# Nanobody design against a KANL3/Tex30 hydrolase-like domain

The target is a KANL3/Tex30 alpha/beta hydrolase-like domain-containing protein, possibly one domain of it: MPQDDELPTPRGPARADQDDELPTPRGPARVDTDVPTGAPSALLVLGHGAGGDVDAPDLRALRDAAVGAGLVVARVTQPYRVAGRRAPAPAGHLDEAWTAVLAVLRQRHPGVPLLVGGRSSGARVACRTAPAVGAAGVVALAFPLHPPSSPERSRAAELATGLPTLVVNGDRDPFGVPEPGPGVSVVTRPGERHDLRKDPAGTAALVCDWLHSQAWTQT

The starting binder is a 119-residue nanobody (VHH): QVQLAETGGGLVQPGGARTLSCAASESNIRFASMGWYRQAPGKPRELVAEIIANVYKRYGDSLKGRFTISRDNAANTVNLQMNNLAPEDTALYYCNAIRFSGVDVYDYWGQGTQVTVSS

Residues are numbered sequentially along each chain, not by an antibody scheme. All structures and binding outcomes here are computed, not measured.

## The site

The nanobody covers a target helix spanning A201 to Q214, a strand carrying S185, V187 and R189, and nearby loops.

In CDR3, binder F100 lies among target L166, V187, L206, D209 and W210, with binder G102, V103 and V105 making contacts nearby. In CDR2, binder I52 and Y56 rest on the helix around target G202 and A205. Salt bridges join binder R30 to target D209, binder E50 to target R189, binder R58 to target D199, and binder D61 to target K198.

Each trial modifies the baseline, meaning the best design so far.

## Trial 1: A32I+V103A

For this binder, A32I+V103A is predicted to hinder binding severely. In the baseline, binder A32 in CDR1 sits against target D209. Binder V103 contacts target P164 and G183, and its backbone hydrogen-bonds to target S185.

The variant cannot be placed reliably on the target. Isoleucine may crowd the helix, or alanine may give up useful loop packing. Neither change is kept.

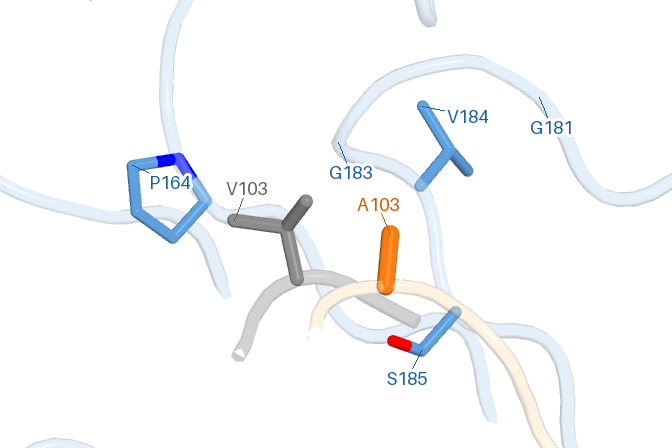
Binder V103A near target P164, G183 and S185, with the old side chain gray, the new one orange and target residues blue. Dashes in these pictures mark polar contacts in a single prediction; the text counts only contacts that most of the models share.

## Trial 2: E50K+V103I

The predicted effect of E50K+V103I on binding is strongly negative. Binder E50 in CDR2 pairs with target R189, although it also lies near the like-charged target D199. Lysine would turn that attraction to R189 into repulsion, while isoleucine at binder 103 adds bulk beside target P164 and G183.

No dependable complex emerges, so charge reversal is only a plausible cause. The starting design remains the baseline.

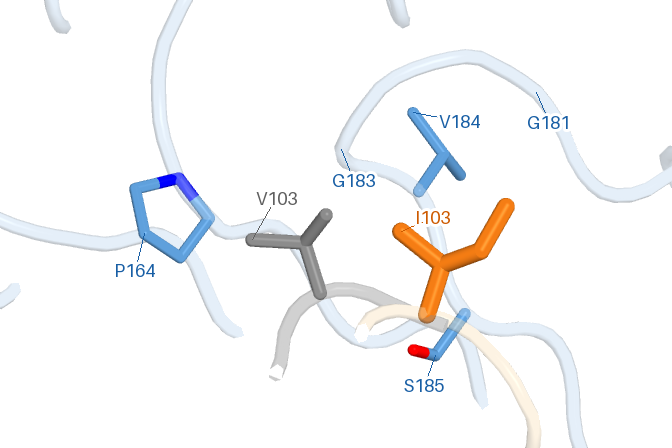
Binder V103I beside target P164, G183 and S185.

## Trial 3: N54G+V103P

The N54G+V103P variant, set against the baseline, is a stronger predicted binder of the target. Binder position 54 in CDR2 makes no consistent contact before or after. Binder P103 retains valine's contact with target P164 and its backbone hydrogen bond to target S185. It trades target G183 for Q214 and adds a backbone hydrogen bond to target W210. The backbone of binder G102 also gains a hydrogen bond to target S213.

Proline restricts the backbone and may hold CDR3 in a shape that suits the end of the helix. Glycine could also help indirectly by relaxing CDR2, so the gain belongs to the pair. Both changes enter the baseline.

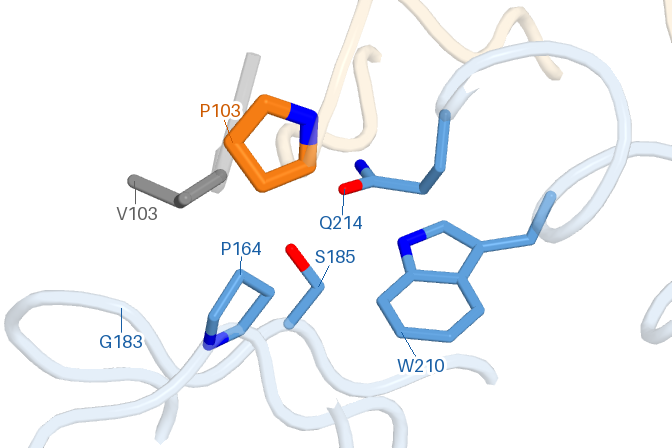
Binder V103P among target P164, G183, S185, W210 and Q214.

## Trial 4: A53N+G102D

With A53N+G102D present, the binder's hold on the target is expected to loosen sharply. Binder A53 in CDR2 only grazes target A205, while the backbone of binder G102 hydrogen-bonds to target S213 and Q214.

The variant's placement is uncertain. Glycine allows backbone angles that other residues adopt less easily, so aspartate may distort CDR3. Asparagine may also need more room than the helix leaves. Both changes are dropped.

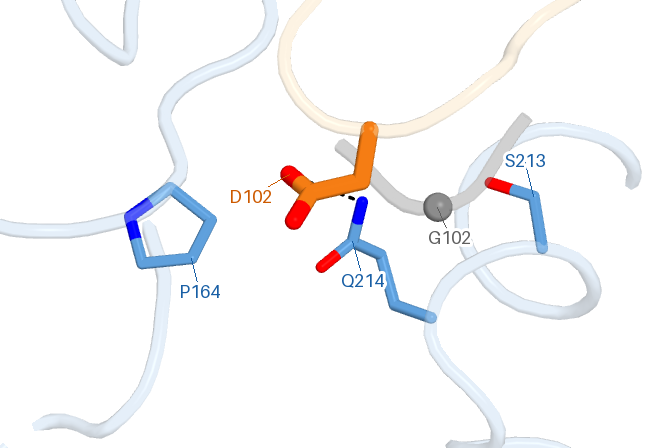
Binder G102D with target P164, S213 and Q214.

## Trial 5: S33L+D104N

Relative to the baseline, S33L+D104N is predicted to bind about the same. Binder S33 in CDR1 brushes target L206, and leucine brushes target R189 instead. Binder 104 in CDR3 has only marginal contact with target S185, whether charged or neutral.

Elsewhere, binder R58 regains its starting salt bridge to target D199, and binder F100 regains target L166. Binder Y37 loses target P190, and the backbone hydrogen bonds from binder G102 to target S213 and binder P103 to target W210 disappear. These shifts may roughly cancel. The baseline is unchanged.

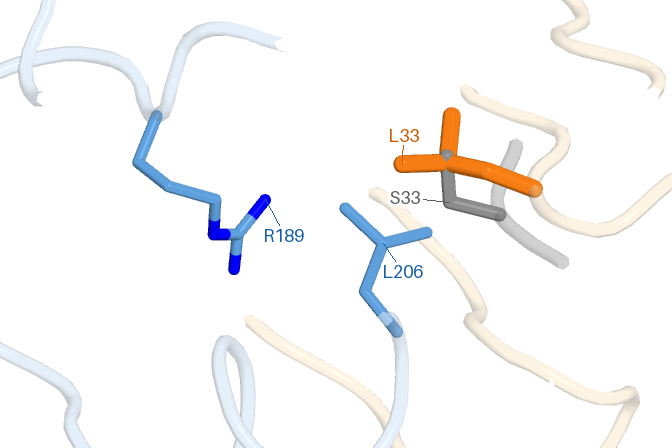
Binder S33L with target R189 and L206.

## Trial 6: I98V+V105I

When it comes to I98V+V105I, modelled binding gets much worse. Both CDR3 positions face the target strand. Binder I98 lightly touches target V187, while binder V105 lies against target S185 and hydrogen-bonds to it through the backbone.

One side chain loses a carbon and the other gains one, yet no convincing complex forms. The fit along the strand may be tight, but the contacts do not explain so large a loss. Neither change is kept.

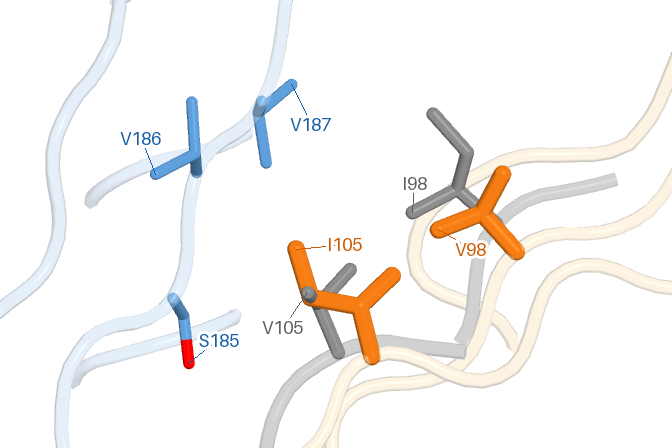
Binder I98V and V105I along target S185, V186 and V187.

## Trial 7: A32S+F100I

For this binder, A32S+F100I is computed to hinder binding greatly. Binder A32 meets target D209, and the ring of binder F100 nestles among target V187, L206, D209 and W210.

The variant has no well-defined binding position. Isoleucine is hydrophobic but shorter and branched, so it may fill this mostly nonpolar patch poorly. Serine also introduces a hydroxyl that could be costly to bury. The baseline stands.

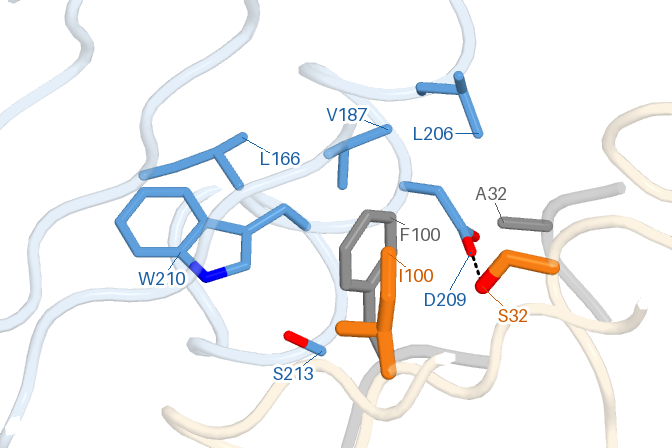
Binder A32S and F100I with target L166, V187, L206, D209 and W210.

## Trial 8: F100R+P103K

The effect of F100R+P103K on modelled binding is strongly negative. Binder F100 covers the nonpolar patch, and binder P103 fits against target P164 and Q214.

The new contacts cannot be read with confidence. Arginine would bring a charge among target V187, L206 and W210, while lysine would replace a compact, rigid ring with a long, charged chain. Either could be responsible, and both are discarded.

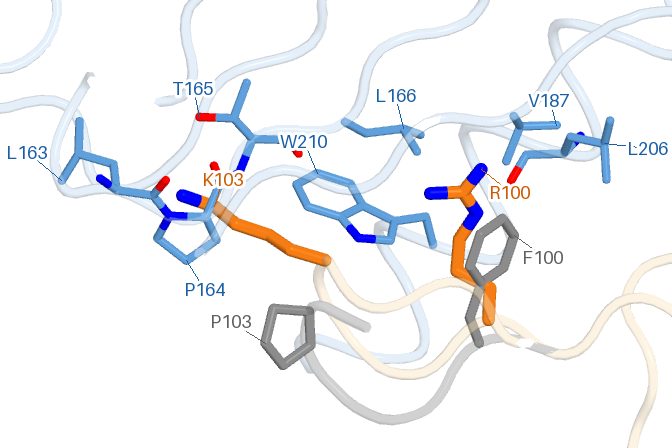
Binder F100R and P103K, laid onto the baseline pose, near target P164, L166, V187, L206 and W210.

## Trial 9: E50W+R58N

The E50W+R58N variant, set against the baseline, is a far weaker predicted binder. In CDR2, binder E50 pairs with target R189. Binder R58 hydrogen-bonds to the backbone of target P190 and leans on target D199, despite sitting near the positive R189.

Asparagine would remove that repulsion but may be too short to keep the contacts. Tryptophan is bulky and cannot form a salt bridge. No reliable complex is available to check either explanation, and the baseline stays.

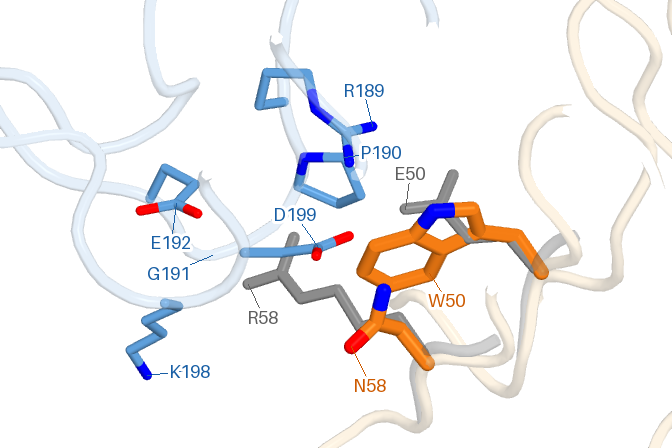
Binder E50W and R58N, laid onto the baseline pose, near target R189, P190, K198 and D199.

## Trial 10: F100E+G102Q

With F100E+G102Q present, the binder's hold is predicted to loosen greatly. Binder F100 contacts the nonpolar patch around target L206 and W210, and binder G102 brings its backbone up to target S213 and Q214.

The variant settles into no trustworthy arrangement. Burying glutamate among nonpolar groups is likely costly, and glutamine may obstruct the close approach that glycine allows. Neither change carries forward.

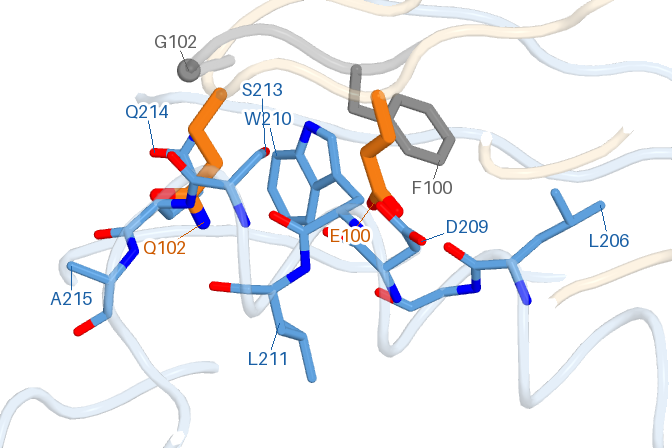
Binder F100E and G102Q, laid onto the baseline pose, near target L206, D209, W210, S213 and Q214.

## Trial 11: D104N+D107H

Relative to the baseline, D104N+D107H is predicted to bind better. Binder N104 grazes target S185 just as aspartate does. Binder D107, also in CDR3, has no lasting contact, whereas histidine just reaches target V186.

Elsewhere, binder R30 gains contact with target H212. As in trial 5, binder R58 recovers its salt bridge to target D199 and binder F100 recovers target L166, while the backbone hydrogen bonds to target S213 and W210 are lost.

Removing negative charge from CDR3 may help the binder settle, but the light direct contacts explain little. D104N also appears in the neutral trial 5, and neither trial isolates it. Both changes join the baseline.

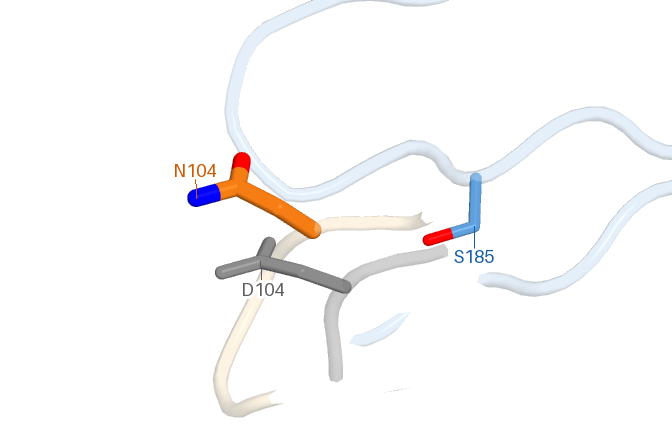
Binder D104N beside target S185.

## Trial 12: S101A+H107Q

When it comes to S101A+H107Q, predicted binding gets much worse. Binder 101 in CDR3 makes no persistent target contact as serine or alanine. Glutamine at binder 107 loses histidine's slight touch on target V186, and binder R30 loses target H212.

These small differences do not account for the size of the drop. Serine or histidine may support the shape of CDR3 from within. The baseline keeps S101 and H107.

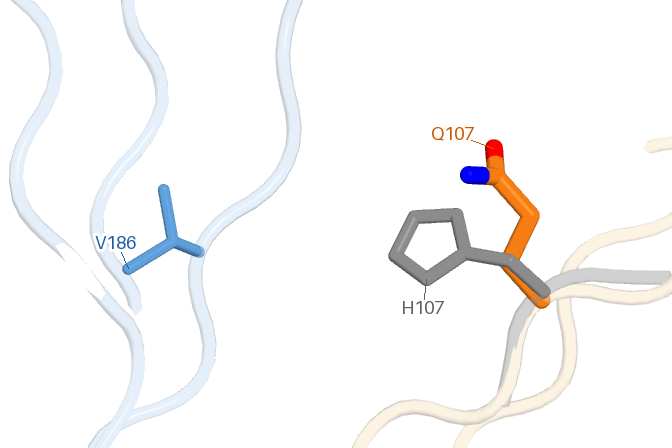
Binder H107Q beside target V186.

## Trial 13: E50R+Y56H

For this binder, E50R+Y56H is expected to hinder binding severely. Binder E50 supplies the salt bridge to target R189. Binder Y56 hydrogen-bonds to target D199 and lies across target A201 and G202.

The modelled complex is unreliable. Arginine would face another arginine, and the smaller histidine may fail to span from the helix to D199. Both changes are set aside.

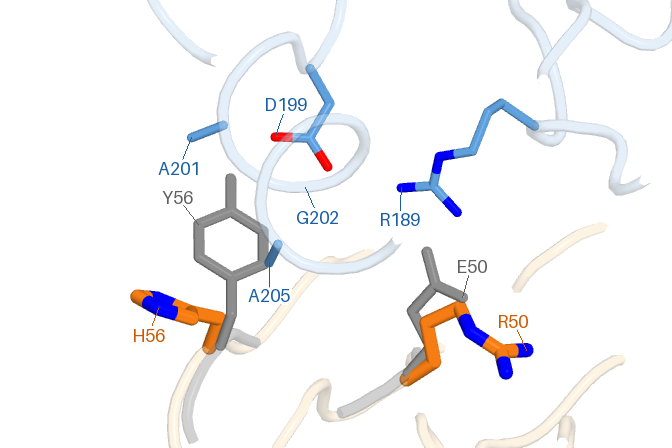
Binder E50R and Y56H, laid onto the baseline pose, near target R189, D199, A201 and G202.

## Trial 14: A32N+P103H

The computed effect of A32N+P103H on binding is strongly negative. Binder A32 still rests against target D209, while binder P103 only skims target G183 and S185 in this baseline.

No clear binding mode emerges. Asparagine may crowd the helix. If losing proline matters, its light contacts suggest a role in loop shape more than packing. The baseline is retained.

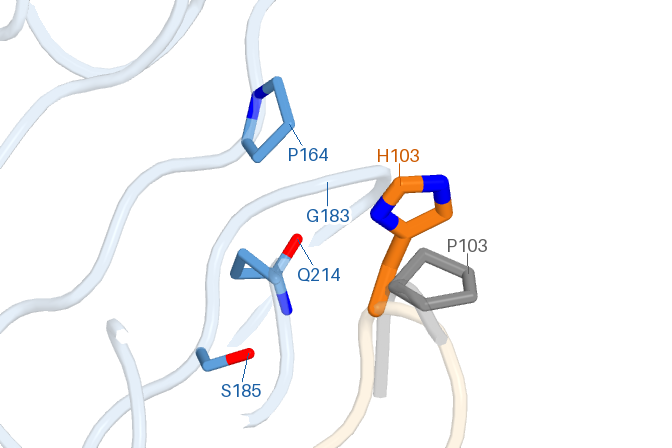
Binder P103H with target P164, G183, S185 and Q214.

## Trial 15: E50L+F100E

The E50L+F100E variant, set against the baseline, is a much weaker predicted binder. Leucine at binder 50 cannot keep the salt bridge to target R189. Glutamate at binder 100 removes the ring lying among target L166, V187, L206 and W210, and would put a negative charge near target D209.

The variant cannot be positioned with confidence, and either change could explain the loss. Neither is kept.

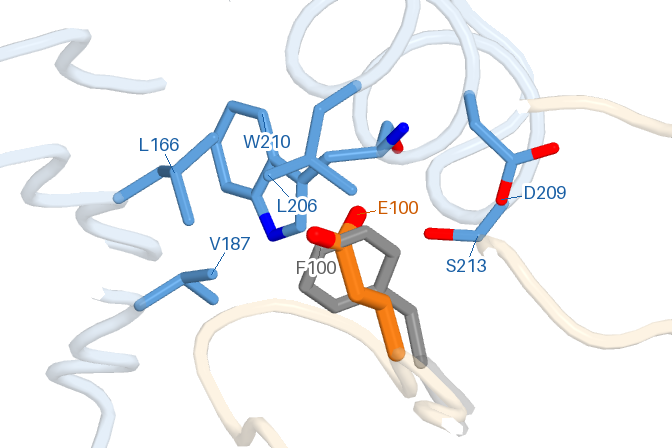
Binder F100E, laid onto the baseline pose, among target L166, V187, L206, D209 and W210.

## The resulting design

The best design comes from trial 11 and carries N54G+V103P+D104N+D107H. It is predicted to bind far better than the start, with a confidently modelled interface.

Its sequence is: QVQLAETGGGLVQPGGARTLSCAASESNIRFASMGWYRQAPGKPRELVAEIIAGVYKRYGDSLKGRFTISRDNAANTVNLQMNNLAPEDTALYYCNAIRFSGPNVYHYWGQGTQVTVSS

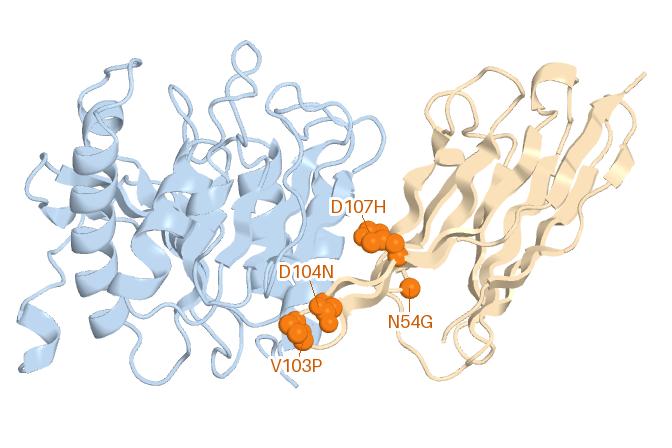
The whole final complex, with the target pale blue, the binder pale orange and side chains that differ from the start as orange spheres.

## What this target wants from a binder

The predictions favor an aromatic F100 on the nonpolar patch of target L166, V187, L206 and W210, and an acidic E50 opposite target R189. They also favor keeping binder Y56 and R58, whose long polar side chains reach target D199. Binder R30 and D61 supply further salt bridges, I52 covers the helix, and framework Y37 and L47 meet target P190, though no trial tests these positions.

Small residues are favored where binder A32 and G102 approach the helix. The predicted gains come from proline at binder 103 together with glycine at 54, and from asparagine at 104 together with histidine at 107.

The predictions disfavor variants with a positive or nonpolar residue at binder 50, a charged or branched one at 100, or anything larger at 32 or 102. Even conservative CDR3 changes such as I98V+V105I can be costly, as can changes with little direct contact, such as S101A+H107Q. Because every trial pairs its changes, these preferences for single positions remain inferences.